The target is the B30.2/SPRY domain-containing protein from Oryzias latipes.

Target sequence: SSEVHLDPETAHPKLMVSPRRDSVAYTDAWQPLPDVPERFDATLNVISLQSFSFGRHYWEIDVTGKTYWELGVTYPSIPRKGASEDCWLGRGPESWCVEFFDGEYTAWHGGVPHQLPFTTAFCRIGVLCSFPAGLVTFVEVDRMTPLFSFCAGTFSDRLHLALCPGHNHDGKNA

Starting minibinder sequence: DDDEDALNIKVSLDFDDAAEFLKILESRAERYIEKMIELLKELGEDDDESVEKVRRDTKSRLMIIFRPGKDEGPPIGPFLQ

Backbone model:
Amino acid sequence: SSEVHLDPETAHPKLMVSPRRDSVAYTDAWQPLPDVPERFDATLNVISLQSFSFGRHYWEIDVTGKTYWELGVTYPSIPRKGASEDCWLGRGPESWCVEFFDGEYTAWHGGVPHQLPFTTAFCRIGVLCSFPAGLVTFVEVDRMTPLFSFCAGTFSDRLHLALCPGHNHDGKNA
Amino acid sequence: DDDEDALNIKVSLDFDDAAEFLKILESRAERYIEKMIELLKELGEDDDESVEKVRRDTKSRLMIIFRPGKDEGPPIGPFLQ
Repeated sequence: SSEVHLDPETAHPKLMVSPRRDSVAYTDAWQPLPDVPERFDATLNVISLQSFSFGRHYWEIDVTGKTYWELGVTYPSIPRKGASEDCWLGRGPESWCVEFFDGEYTAWHGGVPHQLPFTTAFCRIGVLCSFPAGLVTFVEVDRMTPLFSFCAGTFSDRLHLALCPGHNHDGKNA
Repeated sequence: DDDEDALNIKVSLDFDDAAEFLKILESRAERYIEKMIELLKELGEDDDESVEKVRRDTKSRLMIIFRPGKDEGPPIGPFLQ
């Protein structure tokens, strides 16, 4: 196994990345961060420092208590600047994600939604990315429930883990 | 320290050998099986057939996850390359 760290230089200024780089949360306050080319400046995304272009990778993300989130993988070429939907995870060809919003799960790639038949707020999501197989698979970990698999074919660039904790959390806590 | 507004990365694994990934999935499956058996005991429904059904159903889900998009995987048991 290896450690993955979120890259604070990519994080939108309203995202707080933990000191260990393994957690990200939304805050109402703008962080006083420089606007470097890598930073998302409108969409509430952060991506991992590490990328991969071979092998198989598995992550588990604790999403307990959240009412909105997106998570998945992305090419580094995902647009960083601007508020257009092309910058959102899964809305362009650069990324593959699952979104939880308003009690519904949707898998997104290339702007194409796939509404999933689940309504329960899950606590832990597994993401498996097999670079050689061209697969991105999402799992609900507590019950071992497969959620969705993308058959991406041949990946054309290295991939990063990508997270979006959301632009407005309703404040509900577990 | 969990933040209610946070996404928290709890596991990160890079692997070339499916056996390591399968060990993770088997650990998660065994945890779920243990929880379901305890529930069956609390309900007085922990007969051998009911326990075996929980194990069989969970193994089936594991094999789907391990081989996404294909139903050409090995028989019940660990998948090895």

Nothing here was measured in an experiment: all structures and all effects on binding are computational predictions.

Round 1 made two changes to the binder, D3L+M36R. D3, in the N-terminal loop, only grazed the target's A25, and M36, in helix 1, had no lasting contact with the target. The modelled interface improved, and this variant became the current lead. L3 lay against target residues M16, S18, S23, V24 and A25, while R36 stayed out of contact. Elsewhere, the binder's L62 met the target's M144, and backbone hydrogen bonds from binder D5 and L7 to target K66 and S23 were lost. Leucine can cover a partly nonpolar patch without the cost of taking a charge out of water, which makes it the likelier contributor, although the changes were not tested separately.

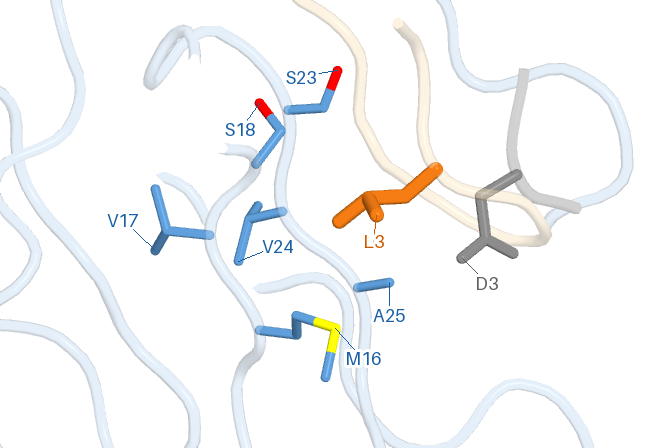
D3L beside target residues M16, S18, S23, V24 and A25, with the old side chain in gray, the new one in orange and the target's residues in blue. These views use one predicted model apiece and draw its polar contacts as dashes; the description keeps to bonds found in a majority of the models.

Round 2 tried V11K+A29T. V11, in the binder's strand, packed against the target's Y58 and E60 and paired its backbone with E60; A29, in helix 1, brushed the target's M144. The variant ranked far worse and could not be placed on the target with confidence. Valine favors an extended strand, so a flexible, charged lysine may have upset the pairing, but a role for T29 could not be excluded.

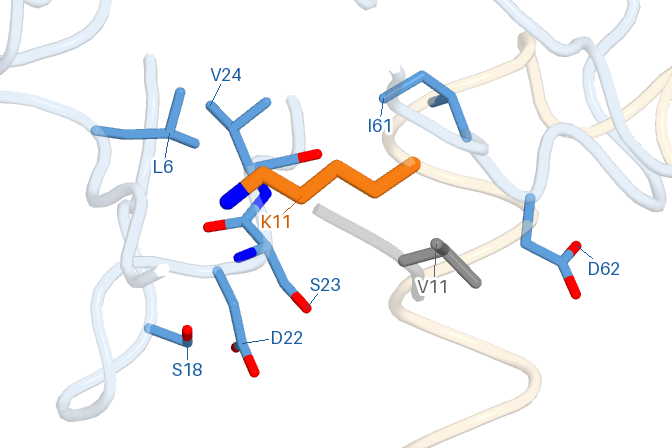
V11K overlaid on the earlier design's pose, with target residues including L6, D22, V24, I61 and D62.

In round 3 the change was Y32A, at a helix 1 position that rested against the target's R143. It was predicted to be deleterious. Alanine still reached R143, but a methyl group covers much less of an arginine side chain than an aromatic ring does, which probably explained the loss. Contacts also shifted along the binder's strand, where S12 lost its backbone pairing with the target's S2.

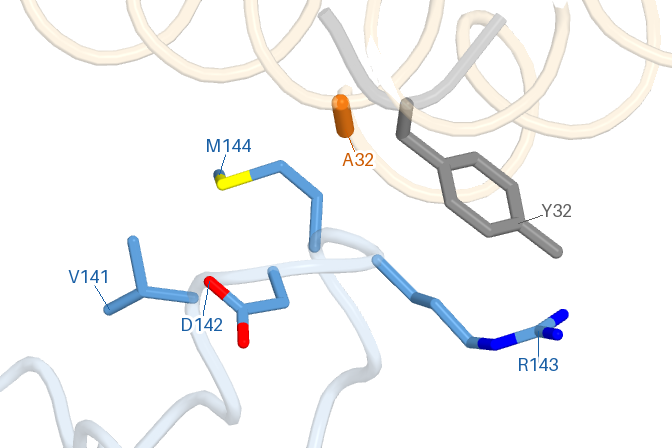
Y32A with target residues V141, D142, R143 and M144.

Round 4 combined F15W+P78F. F15, at the end of the binder's strand, paired its backbone with the target's R56 and packed against R56 and L128. P78, in the C-terminal loop, lay on the target's F148. The modelled interface deteriorated. W15 kept the old contacts and added target H57 and Y58, but F78 left F148 and only skimmed P146, and the binder's S12 and D14 lost contacts with target S2. The larger ring may have nudged the strand, or the loop may have needed proline's rigidity; either change could have been responsible.

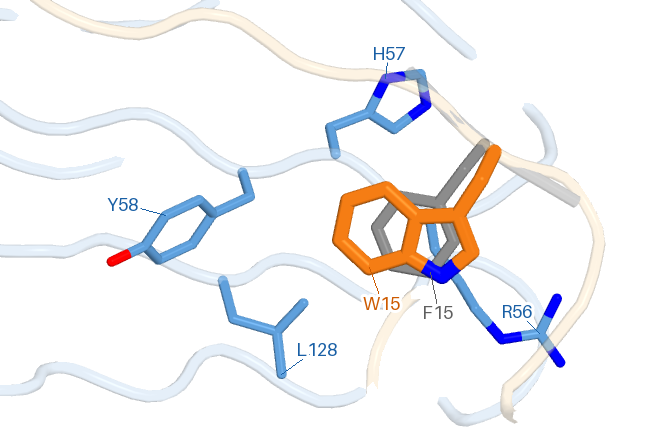
F15W with target residues R56, H57, Y58 and L128.

Round 5 introduced L39E in helix 1, where the leucine made no persistent contact with the target. This change was expected to hurt. The glutamate made none either, yet the binder's L3 slipped off target M16, S18 and S23. Direct contacts did not explain this, though a charge replacing leucine may have disturbed the binder's own packing.

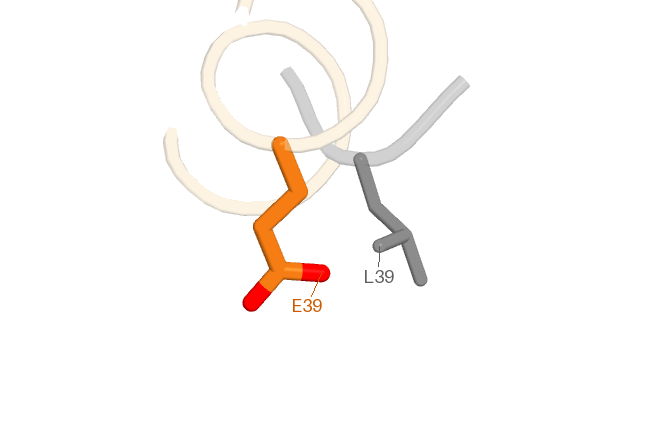
L39E, with no target residue near enough to be drawn.

Round 6 changed two strand positions, L7Y+D14L. L7 paired its backbone with the target's V24 and sat in a largely hydrophobic pocket formed by V63, K66, W69, L163 and P165. D14 hydrogen-bonded to the target's S2 and H57. The pair was predicted to be strongly deleterious, and no reliable binding pose emerged. Tyrosine may have crowded the pocket, and leucine could not have made the side-chain hydrogen bonds of aspartate, but their separate effects were unknown.

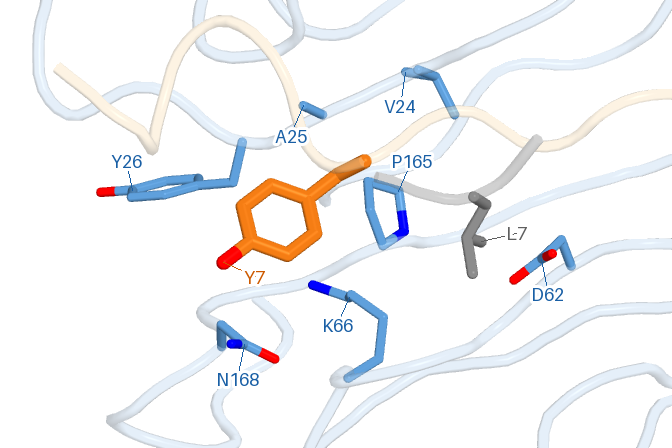
L7Y overlaid on the earlier design's pose, with target residues including V24, A25, K66 and P165.

Round 7 tested P68V in helix 2, where the proline had no regular partner on the target. The variant ranked better and became the current lead, carrying D3L+M36R+P68V. V68 packed against the target's T137, the binder's D5 regained its backbone hydrogen bond to K66, and its L25 took over from R28 in touching target M144. Valine probably helped by adding a small nonpolar contact, and perhaps also by restoring the backbone NH that proline cannot offer a helix.

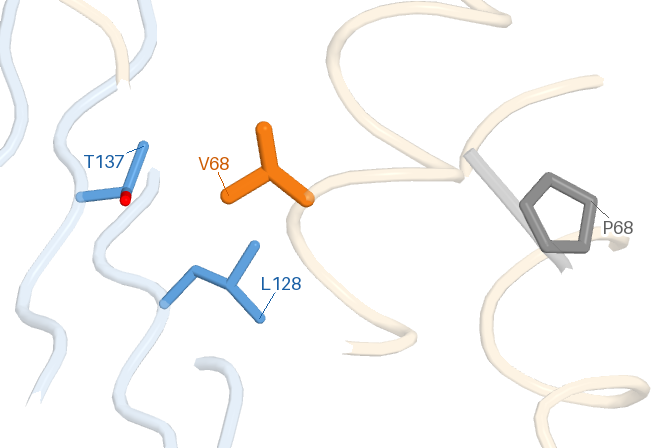
P68V with target residues L128 and T137, the old binder overlaid on the new pose.

Round 8 returned to the strand with L7Y+D14N. In the current lead, L7 occupied its pocket, now touching the target's I61 as well, and D14 still hydrogen-bonded to S2 and H57. The modelled interface deteriorated. Y7 formed hydrogen bonds to the backbone of target Y68 and P165 but lost I61 and L163, suggesting that it sat less deeply than leucine. N14 touched H57 but kept neither hydrogen bond. The setback was milder than in round 6, perhaps because asparagine resembles aspartate, although this variant also contained V68.

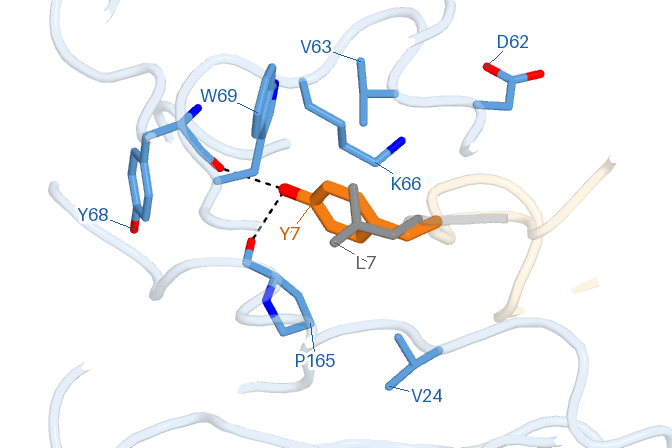
L7Y with target residues including V63, K66, Y68, W69 and P165.

Round 9 altered both ends of the binder with L3S+I76H. L3 covered the target patch around M16 and V24. I76, in the C-terminal loop, packed against target P146, L147 and F148 and made backbone hydrogen bonds with S149. The combination was predicted to be neutral, so the current lead stayed. S3 lost its hold on the target, while H76 moved along to pack on F150 and hydrogen-bond to the backbone of C151. The binder's V68 and F79 also picked up target L128 and P146. These gains may have offset the losses, or the leucine may have mattered less than its contacts suggested.

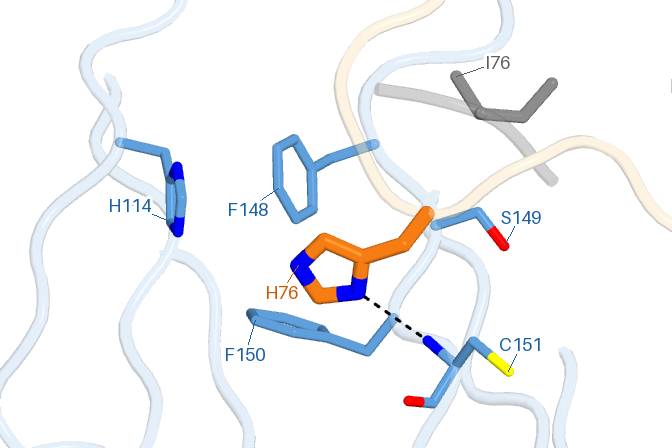
I76H with target residues H114, F148, S149, F150 and C151, the old binder overlaid on the new pose.

Round 10 made the single change L7I, in the target pocket lined by I61, V63, K66, W69, L163 and P165. The ranking was essentially unchanged. Isoleucine kept the backbone pairing and most of the packing, giving up I61 and W69 while leaning on V24. The pocket apparently accepted an aliphatic side chain of the same size with different branching.

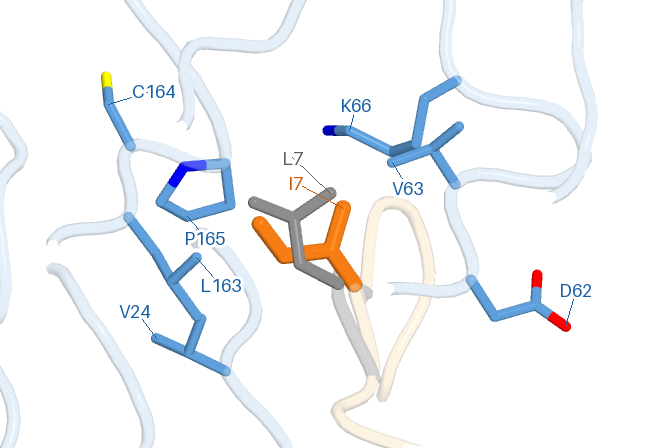
L7I with target residues including V24, V63, K66, L163 and P165.

Round 11 brought A18P to a helix 1 position that did not engage the target. The modelled interface neither improved nor deteriorated. P18 also stayed clear of the target, and it was probably tolerated because proline fits near the start of a helix, where its missing NH matters little.

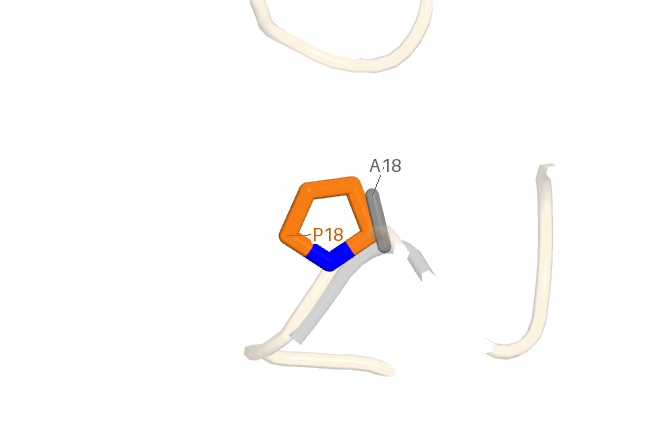
A18P, which has no target residue close enough to show.

Round 12 paired A6D+R61M. A6, just before the binder's strand, touched the target's A25. R61, in helix 2, hydrogen-bonded to the backbone of target R143 and M144 and packed on M144 and P146. This variant ranked worse. D6 kept A25 and formed a hydrogen bond to target S23, while the binder's N8 lost its own bond to that serine. M61 preserved the packing but not the hydrogen bonds. Losing a donor for the target's backbone carbonyls was a plausible cause, as was competition for S23.

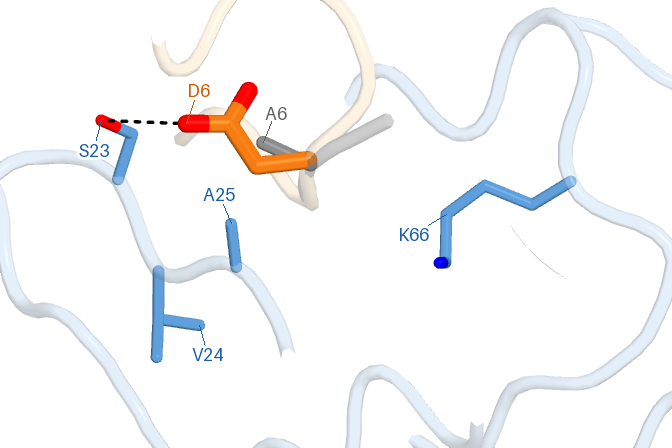
A6D with target residues S23, V24, A25 and K66.

In round 13, D16E lengthened a loop residue that lay in faint contact with the target's G55 and R56. It was expected neither to help nor to hurt. E16 made a backbone hydrogen bond to R56, but no salt bridge appeared, so the extra reach of the side chain seemed to offer little.

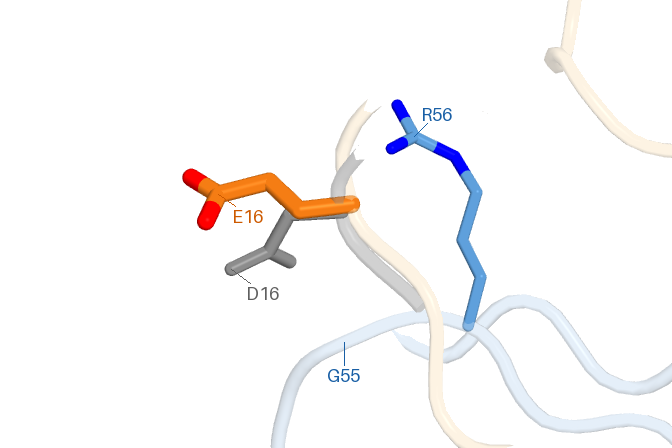
D16E with target residues G55 and R56.

Round 14 examined G69A in helix 2, where glycine only just reached the target's R56 and L128. The change was predicted to be deleterious. Alanine touched them just as lightly, while the binder's R61 lost its hydrogen bond to target M144, L62 lost its packing there, and F15 left H57. The local contacts gave no clear reason; the added methyl may have shifted how the helix sat.

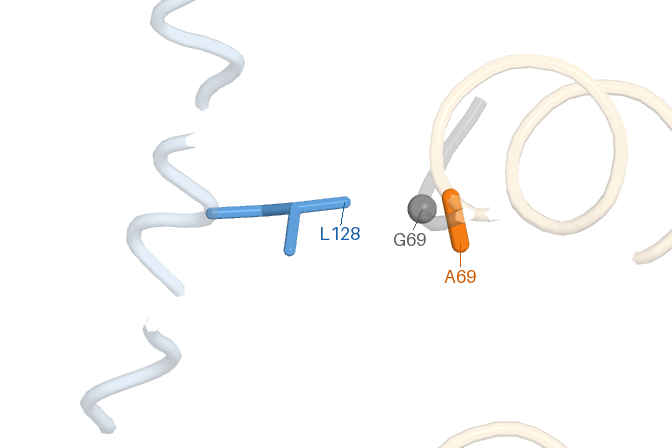
G69A with target residue L128.

Round 15 tried L13R, at a strand position whose only steady contact was backbone pairing with the target's Y58. The variant ranked worse than the current lead. R13 kept the pairing and gained nothing, while the distant binder residue L3 lost target M16, S18 and S23. The contacts at position 13 did not account for the result, though leucine may have supported the binder's fold.

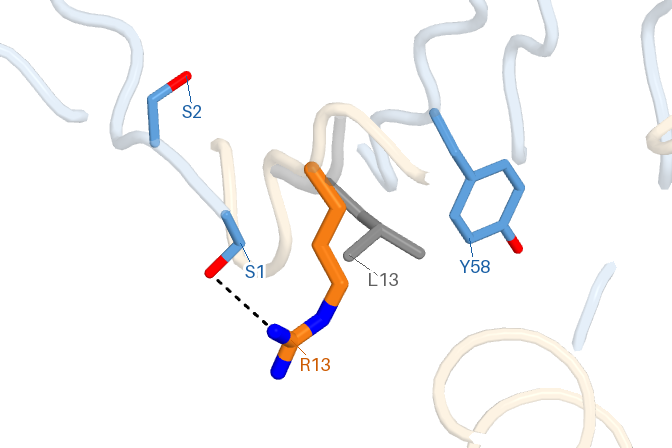
L13R with target residues S1, S2 and Y58.

Round 16 combined D1E+R61K. D1, at the binder's N terminus, had no settled contact, whereas R61 bonded to the backbone of target R143 and M144 and packed on M144 and P146. The predicted effect was neutral. E1 remained free, and K61 kept the hydrogen bond to R143 and the packing on M144. Taken with round 12, this suggested that a long hydrogen-bond donor suited position 61, although both variants carried a second change.

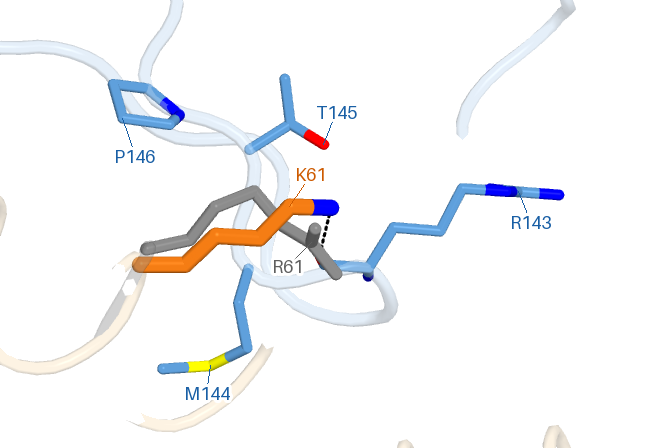
R61K with target residues R143, M144, T145 and P146.

Round 17 introduced L62K in helix 2, where leucine packed against the target's M144. The modelled interface deteriorated sharply, leaving no dependable pose. Lysine probably put a charge into a nonpolar junction between the binder's helices and the methionine, which could have disrupted both the fold and the interface.

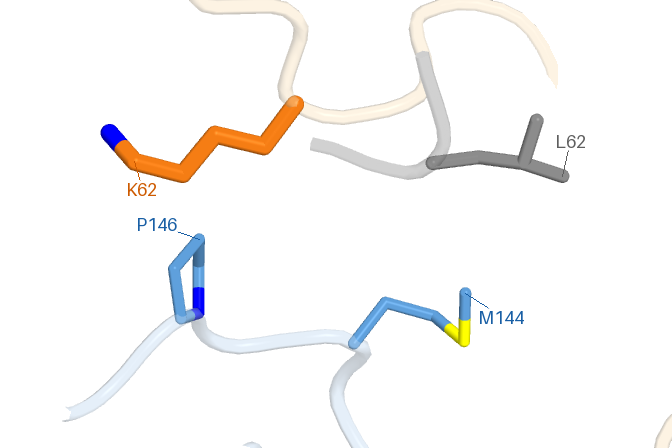
L62K overlaid on the earlier design's pose, with target residues M144 and P146.

The best design overall was the one from round 7, carrying D3L+M36R+P68V. It ranked far better than the starting design, and its interface was predicted with confidence.

Final sequence: DDLEDALNIKVSLDFDDAAEFLKILESRAERYIEKRIELLKELGEDDDESVEKVRRDTKSRLMIIFRVGKDEGPPIGPFLQ

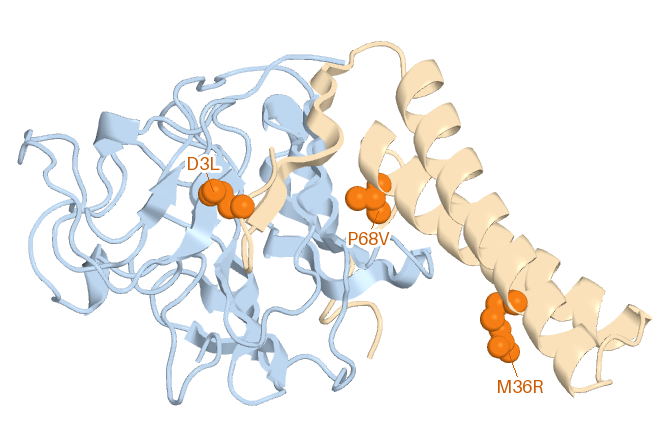
The final complex, with the target in pale blue, the binder in pale orange and the side chains that differ from the start as orange spheres.

For this target, the predictions favored a binder strand, residues 7 to 15, whose backbone paired with target D22, V24, R56, Y58, E60 and D62. Along it, they favored leucine or isoleucine at 7 for the pocket around target V63 and L163, and leucine at 13. The best design also kept I9 against target I61 and L161, V11, D14 for hydrogen bonds to S2 and H57, and F15, although these were never varied alone.

On the helices, the predictions favored nonpolar packing against the target surface running from T137 to P146, supplied by binder L25, L62, I65 and V68. They also favored tyrosine over alanine at 32, against target R143, and were consistent with arginine or lysine at 61 as a donor to the target's backbone. Leucine at 3 was a likely but unproven asset, and positions 1, 16, 18 and 76 appeared tolerant of the changes tried.

The predictions argued most strongly against lysine at 62, and also against charges replacing the leucines at 13 and 39, or alanine replacing G69. Lysine at 11, tyrosine at 7 and tryptophan at 15 appeared only in poorer double variants, so they remained suspect without being individually ruled out.